How does a small protein hold on to a surface that mixes exposed β-strand backbone, hydrophobic patches and charges of both signs? Each polar group it buries gives up water and needs a partner in return. That is the problem posed by our target, a DUF3859 domain-containing protein, and we approach it with a 65-residue minibinder. Every structure and outcome here is a model's prediction, untested by experiment.

The target: MQHFRFATMTVLLLAAGLTQAEVRVQGPVEAGVFISQHRDFQPGERVLTQSNQQIEQTTVVPAKLGTKFGMRYTLTGKTVDGEPLTLLYLTPGVVGADGRRHDKFVVTQKLVPDASRDVMAFEFSENHEVVPGEWHFLLFQGDRKLAEQRFEVR

The starting binder: GEEDEEEWDVTLTEKDREGLSPEDRAERTIRVRVPKSLGYLSPRLRELINAIVEAILAARRRRAQ

Computed backbone of the complex, before any changes:
């Protein structure tokens, strides 16, 4: 259902206009652990992060409830109704409360032209999400890879 | 945004996403705008943020019915 609306609006316009501005990463990608001001997280607690929170640049991520990690970057070429981004999170195997294994999560993200920076992050808010191993974050617009980062959760 | 406001990203739990449409359930984060605070994540600020999130979730659950 969701992709039907995006596909109708995006495919027709983007397919017709190769000269339209494409989204691009401008400048460095900050990757690591978002520094939390609140450390005593409980299972099922919402993770609250200020949008301008500092990032400790690292590829090694604590396997600990309440940890938020990922990438922050500047995107150029954003338009109000432009093609949305695809955020692909490859995991070592997150087993949900329903017992189902999730080797990946896919999120469609609308462009926010007014945002000076954009974030692709994962937050360990449930104990079953805290899975040690390699996590691989990939950011796409359509078939174009805009950024990627590997993390070691331990 | 404005000088008197600040933004917080709120990560929704699995329980928060219960009862939502498939489209809404895919969204793991809600961005809320609140008045600037001198005390980082004070109890009052947490309470305000959570109240806003509860209102948003209630509306989303209603439209999923």
């Amino acid at each position: 259902m969701q992709h039907f609306r995006f596909a109708t609006m995006t495919v027709l316009l983007l397919a017709a206009g190769l000269t339209q501005a494409e989204v691009r990463v401008q400048g460095p990608v900050e990757a690591g652990v978002f520094i939390s001001q609140h450390r005593d997280f409980q299972p099922g607690e919402r993770v609250l992060t200020q949008s301008n929170q500092q990032i400790e640049q690292t590829t090694v991520v604590p396997a600990k409830l309440g940890t938020k990690f990922g990438m922050r970057y500047t995107l150029t070429g954003k338009t109000v109704d432009g093609e949305p981004l695809t955020l692909l999170y490859l995991t070592p195997g997150v087993v949900g409360a329903d017992g189902r294994r999730h080797d990946k999560f896919v999120v469609t993200q609308k462009l926010v032209p007014d945002a000076s920076r954009d974030v692709m992050a994962f937050e360990f808010s449930e104990n079953h999400e805290v899975v040690p191993g390699e996590w691989h974050f990939l950011l796409f617009q359509g078939d174009r890879k805009l950024a990627e980062q590997r993390f070691e959760v331990r | 945004g404005e000088e008197d406001e600040e933004e917080w990203d709120v990560t929704l739990t699995e329980k928060d996403r219960e009862g939502l449409s498939p489209e809404d359930r895919a969204e793991r984060t809600i961005r809320v705008r609140v008045p600037k605070s001198l005390g980082y994540l004070s109890p009052r600020l947490r309470e305000l943020i959570n109240a806003i999130v509860e209102a948003i979730l209630a509306a989303r659950r209603r439209r999923a019915q």

The binder's first strand pairs with the target strand around T49, while its loops and helices reach neighbouring side chains. Both chains have an R46, so watch whose is meant. Substitutions are always in the binder, and each mutant is compared with the reference, the best design so far.

## Positions 11, 14 and 50

Binder T11 touches target V47 and hydrogen-bonds to E123. E14 hydrogen-bonds to target H128 near the acidic E126 and E129, and N50 to target R46. True or false: T11A/E14D/N50E weakens predicted binding?

False: it becomes far stronger, and this mutant is our new reference. A11 keeps the backbone bond and packing with V47, D14 still reaches H128, and E50 forms a salt bridge with target R46. Binder R28 also gains contact with target Y89. Charge pairing and a less bulky strand may both help, but we cannot divide the credit.

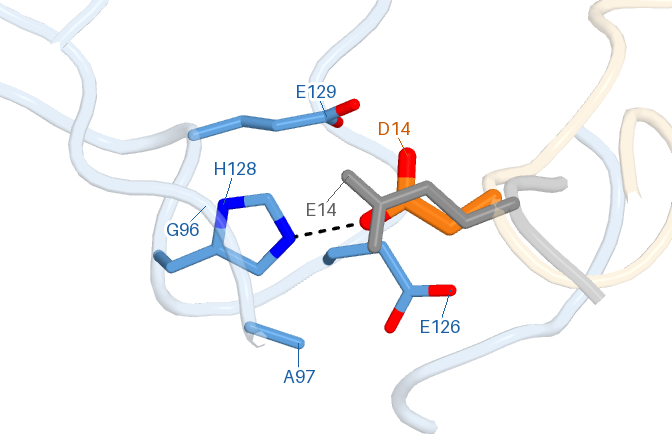
E14D near target E126, H128 and E129, with the old side chain gray, the new one orange and target residues blue. Here and below, any dashes link polar atoms that lie close in one sampled model; the description keeps to bonds found in a majority of the models.

## Positions 8 and 26

Binder W8 lies against target L48, T49 and Q50, while A26 only grazes V106 and V107. Which is predicted to bind more tightly, W8Q/A26L or the reference?

The reference, by far. The model cannot place the mutant with confidence. Glutamine probably cannot replace the broad indole surface, though the larger leucine could also be crowding the target.

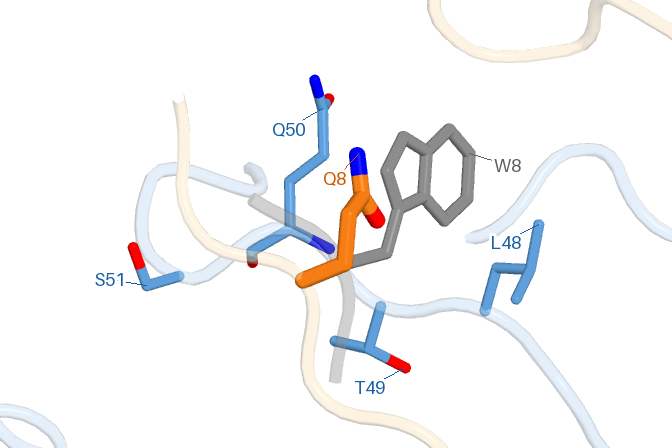
W8Q beside target L48, T49 and Q50.

## Positions 46 and 54

The binder's R46 pairs with target E45 and rests on L48; its E54 pairs with the target's R46. Is R46K/E54I a poorer binder than the reference?

Yes, much poorer in the prediction, with no reliable pose. Isoleucine cannot form a salt bridge, and lysine keeps arginine's charge without its flat, hydrogen-bonding head. Either change could matter.

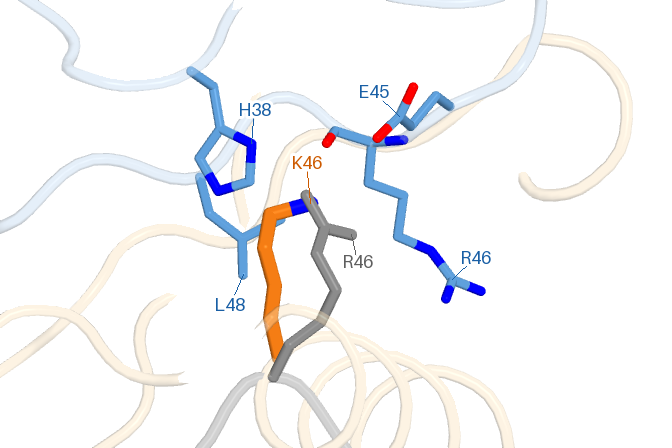
R46K laid onto the reference pose near target H38, E45 and L48.

## Positions 16 and 28

Binder D16 forms a salt bridge with target R46, and R28 lies across target Y89, V107 and F122. A basic question: what does D16S/R28L do to affinity?

Predicted affinity drops sharply, and no dependable complex emerges. Serine gives up the charge pair, while leucine may be too short to span the surface that arginine covers.

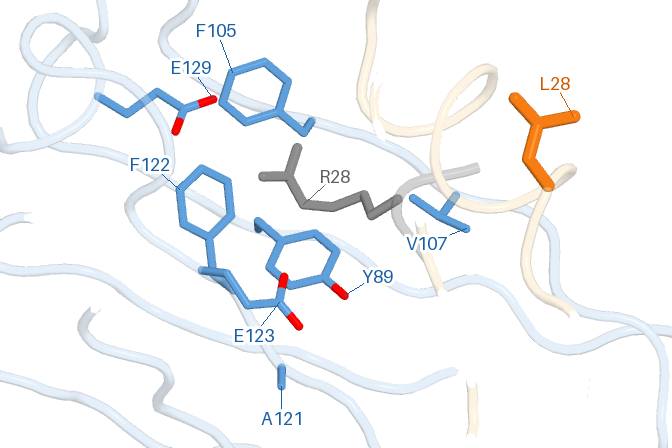
R28L laid onto the reference pose among target Y89, V107, F122 and E129.

## Positions 9 and 11

Binder D9 makes a backbone bond with target T49 and a salt bridge with K68. A11 sits against target V47 and E123. Would you expect D9Y/A11Q to help the binder engage?

No, it should hinder engagement severely, and the pose becomes uncertain. Losing the partner for K68 while enlarging both side chains plausibly disturbs the strand pairing.

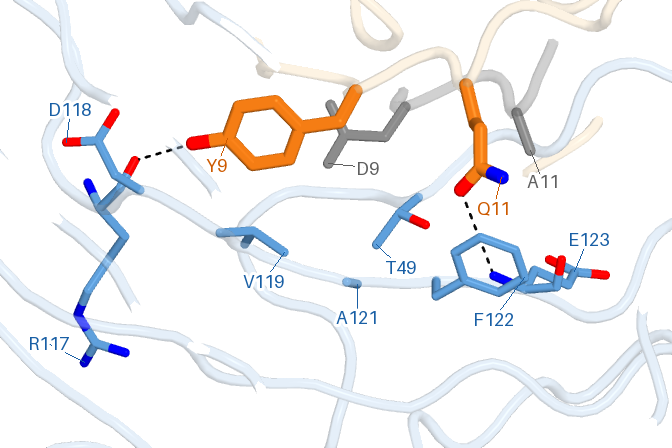
D9Y/A11Q with target T49, V119, F122 and E123.

## Positions 11, 13 and 57

Besides A11's contacts with target V47 and E123, binder T13 touches target G44 and R46, and L57 brushes that arginine. Does A11L/T13K/L57E favour binding or disfavour it?

The model strongly disfavours it and settles on no clear pose. Leucine may crowd the strand, and lysine could bring positive charge near target R46. The glutamate's part is unknown.

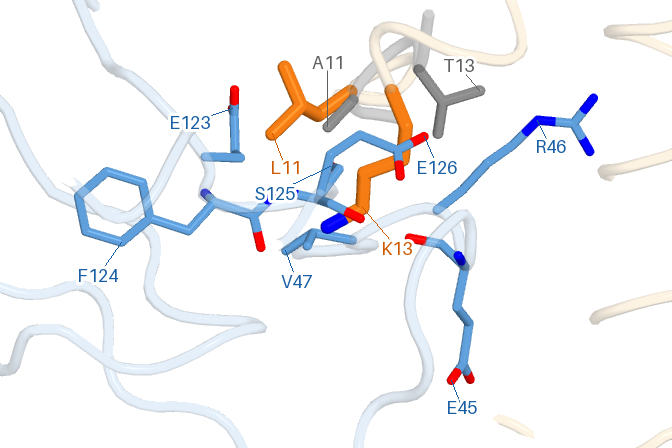
A11L/T13K laid onto the reference pose near target R46, V47 and E123.

## Positions 49 and 50

Binder I49 packs against target L48, and E50 pairs with target R46. True or false: I49V/E50D makes a weaker binder?

True, far weaker by prediction. D50 retains the salt bridge, but V49 scarcely reaches L48. Binder E7 also loses a backbone bond to target S51, and R28 leaves Y89, despite gains elsewhere. Shortening both helix side chains may change how the whole binder sits.

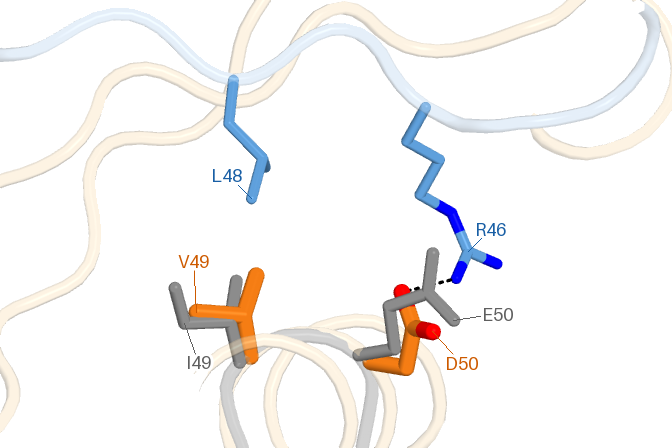
I49V/E50D beside target R46 and L48, with the old binder laid onto the new pose.

## Positions 11 and 54

Binder A11 contacts target V47 and E123, and E54 pairs with target R46. Compare A11T/E54D with the reference: which binds more tightly?

The reference does, by a wide computed margin. T11 regains its hydrogen bond to E123 and D54 keeps the salt bridge. However, position 11 stops packing on V47, binder R28 leaves target Y89 and V107, and E50 loses target R46. An added hydrogen bond apparently need not pay for disrupted contacts elsewhere.

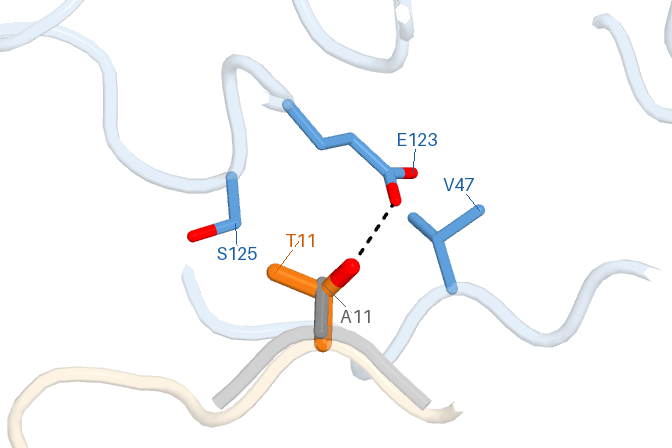
A11T near target V47, E123 and S125.

## Positions 8 and 11

Binder W8 covers target L48 through Q50, and A11 meets V47 and E123. Is W8Y/A11T a poorer binder than the reference?

Yes, it is predicted to be far poorer, without a trustworthy pose. Tyrosine offers less surface than tryptophan, but threonine at 11 now appears in successive losses, so we cannot simply blame the ring.

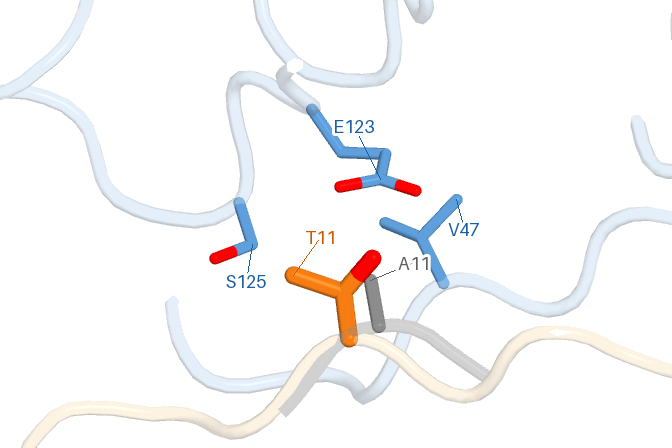
A11T beside target V47, E123 and S125.

## Positions 11 and 41

Binder L41 rests on target L48, next along the strand from A11's partner V47. What does A11L/L41M do to affinity?

It greatly reduces modelled affinity and leaves the placement in doubt. Methionine is usually a mild replacement for leucine, so suspicion falls on extra bulk at 11, although that is not tested alone.

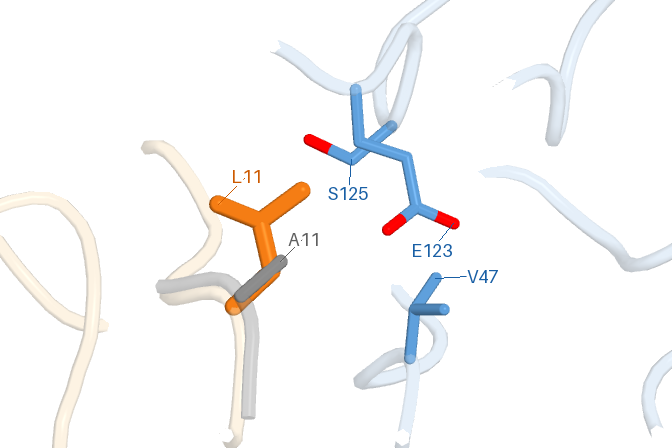
A11L with target V47, E123 and S125.

## Positions 9 and 10

Binder D9 engages target T49 and K68, while V10 packs against target R46 and L48. Should D9T/V10D help engagement?

No, the prediction is much worse, with no convincing complex. The acid facing K68 is gone. Aspartate at 10 might seem to suit arginine, but it also faces leucine and is a poor strand former.

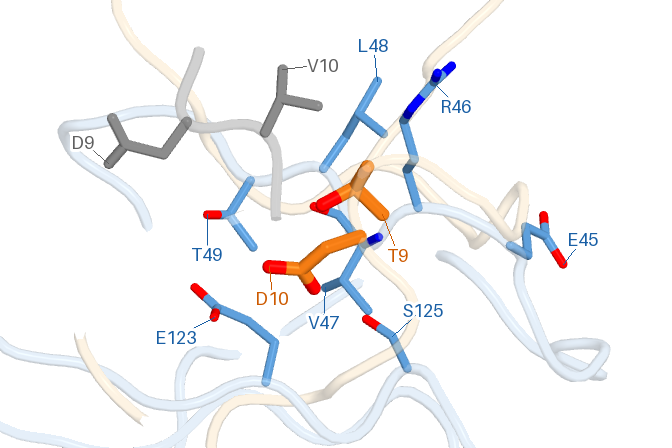
D9T/V10D laid onto the reference pose along target R46, L48 and T49.

## Positions 8 and 57

Binder W8 spreads over target L48, T49 and Q50; L57 makes only glancing contact with target R46. Does W8L/L57Y favour binding?

It heavily disfavours predicted binding, and the model finds no secure pose. Mutants with glutamine, tyrosine and leucine at 8 all fare badly. Each carries another substitution, but together they suggest that tryptophan's size and shape matter.

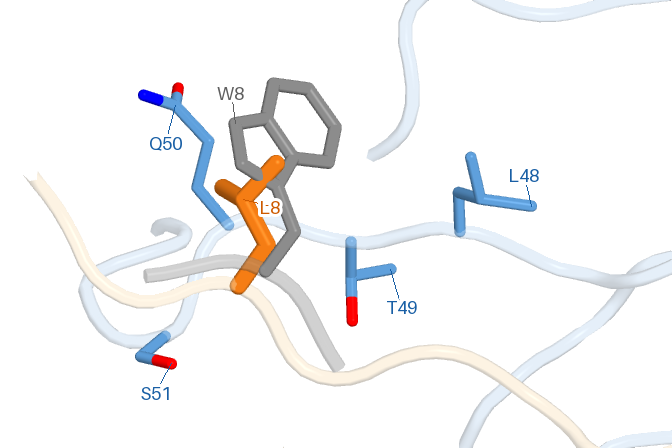
W8L laid onto the reference pose beside target L48, T49 and Q50.

## Positions 41 and 53

Binder L41 contacts target L48, and V53 lightly touches target R46. True or false: L41E/V53E weakens binding?

True, and the computed loss is large. Neither glutamate finds a lasting partner. The binder shifts, losing contacts with target S51, V47 and R46. Charges at these hydrophobic positions may be costly to bury, or may unsettle the binder's own helices.

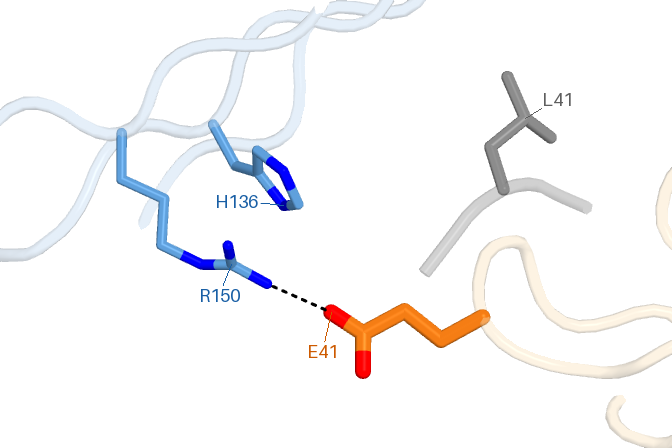
L41E with target H136 and R150, the old binder laid onto the new pose.

## Positions 9 and 28

Binder D9 bonds with target T49 and K68, and R28 packs across Y89, V107 and F122. Which binds more tightly, D9S/R28L or the reference?

The reference is predicted to, by a long way. S9 preserves the backbone bond to T49 but loses the salt bridge, and L28 makes no persistent contact. Strand pairing alone seems insufficient, and a hydrophobic side chain offers little unless it reaches the patch.

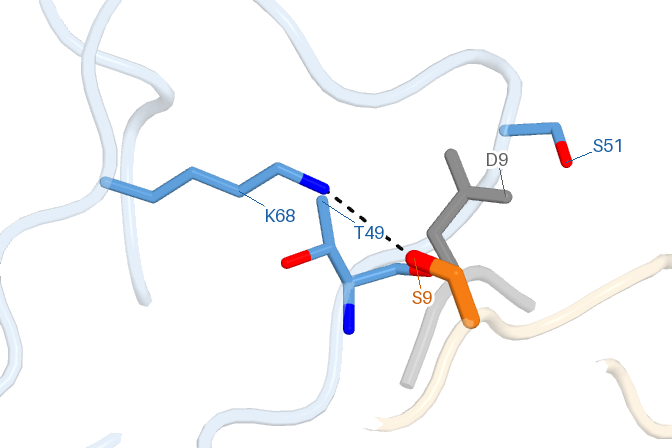
D9S near target T49, S51 and K68.

## Positions 39 and 50

Binder G39 skims target Q37 and Q50, while E50 forms a salt bridge with target R46. Is G39Q/E50S a poorer binder?

No, it is predicted to be better and becomes the reference. S50 hydrogen-bonds to target R46, binder V53 now packs against that arginine, and D14 gains a backbone bond to target E126, though L41 leaves L48. Q39 has no stable target contact but might steady its helix, as glycine is a poor helix former. Either way, position 50 can do without a charge.

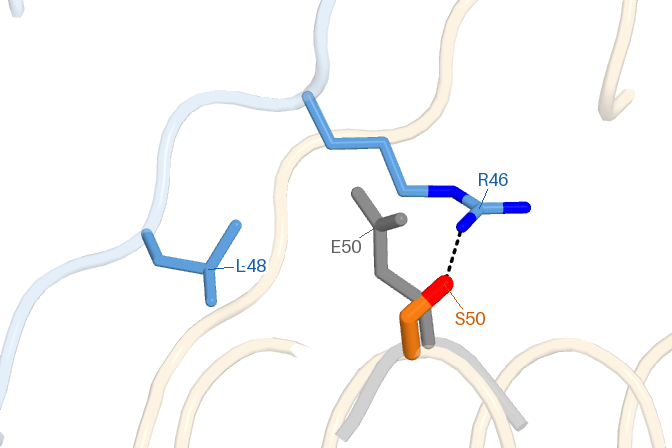
E50S beside target R46 and L48.

## Positions 16 and 28 again

Binder D16 pairs with target R46. R28 covers target Y89, V107 and F122 and, in this reference, forms a salt bridge with E129. What does D16E/R28M do to affinity?

It lowers predicted affinity steeply, leaving no well-defined pose. Methionine is long but cannot pair with E129, and glutamate may put the charge at 16 out of position.

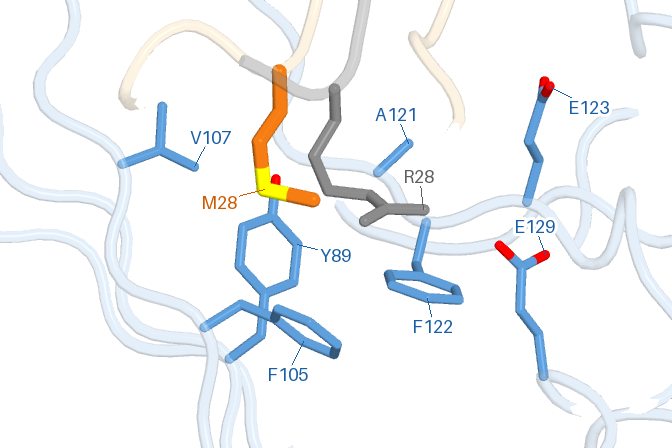
R28M among target Y89, V107, F122 and E129.

## Positions 27 and 54

Binder E27 hardly contacts target V107, and E54 pairs with target R46. Would you expect E27Q/E54D to help?

Yes, it should help, and it becomes the reference. Q27 hydrogen-bonds to the backbone of target T108, plausibly because an amide can donate where a carboxylate cannot. D54 keeps its salt bridge, and S50 gains a backbone bond to target R46. Since E54D is tolerated here, A11T looks the likelier culprit in their earlier pairing, although the background differs.

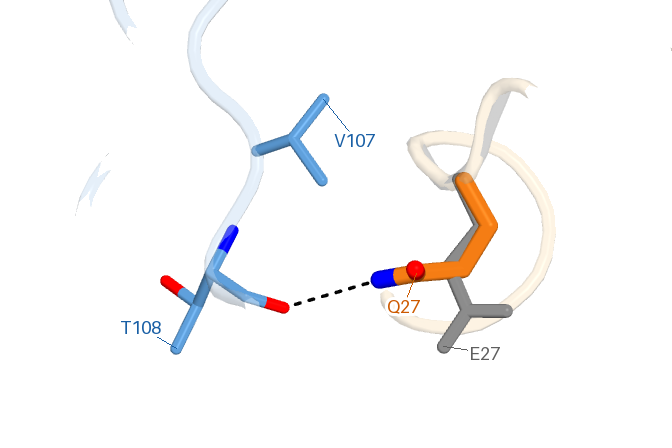
E27Q near target V107 and T108.

## Positions 10, 14 and 28

Binder V10 packs on target R46 and L48, D14 bonds with E126 and H128, and R28 engages Y89, F122 and E129. Does V10I/D14A/R28L favour binding or disfavour it?

The prediction is strongly unfavourable, with no credible pose. Alanine removes an acid from acidic surroundings, but also its bond to H128. Isoleucine adds bulk, and arginine 28 is lost again, so the cause remains shared or uncertain.

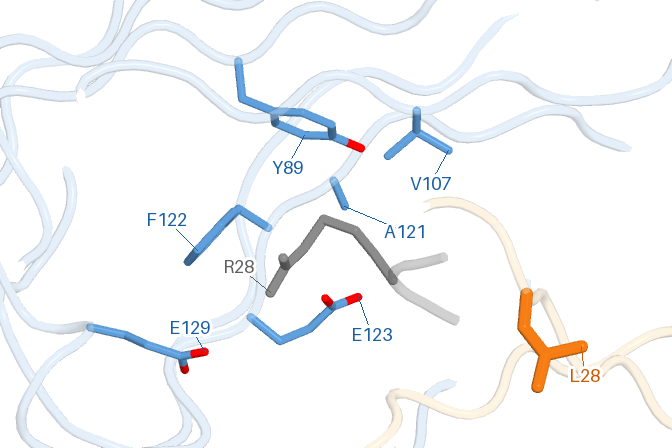
R28L laid onto the reference pose near target Y89, F122 and E129.

## What the target asks for

The best design carries T11A/E14D/E27Q/G39Q/N50S/E54D. It is predicted to bind far better than the start, with a confidently modelled interface.

Its sequence: GEEDEEEWDVALTDKDREGLSPEDRAQRTIRVRVPKSLQYLSPRLRELISAIVDAILAARRRRAQ

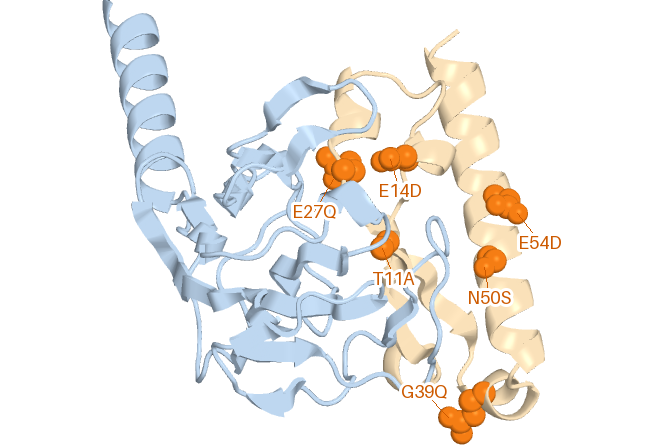
The final complex, with the target pale blue, the binder pale orange and side chains that differ from the start as orange spheres.

No substitution is tested alone, so the lessons rest on patterns. The predictions favour a binder strand paired with target V47, T49 and S51, carrying tryptophan at 8, an acid at 9 for K68, valine at 10 and a small alanine at 11. They favour surrounding target R46 with acids at binder 16 and 54, a small polar serine at 50 and packing from T13 and V53, while binder I49 and R46 cover target L48.

In the loops, they favour aspartate at 14 for target H128, glutamine at 27 for the T108 backbone, and arginine at 28, which can both pack on Y89 and F122 and pair with E129. They argue against enlarging position 11, replacing W8 or R28, removing the acid at 9, and putting charges at the hydrophobic positions 10, 41 and 53.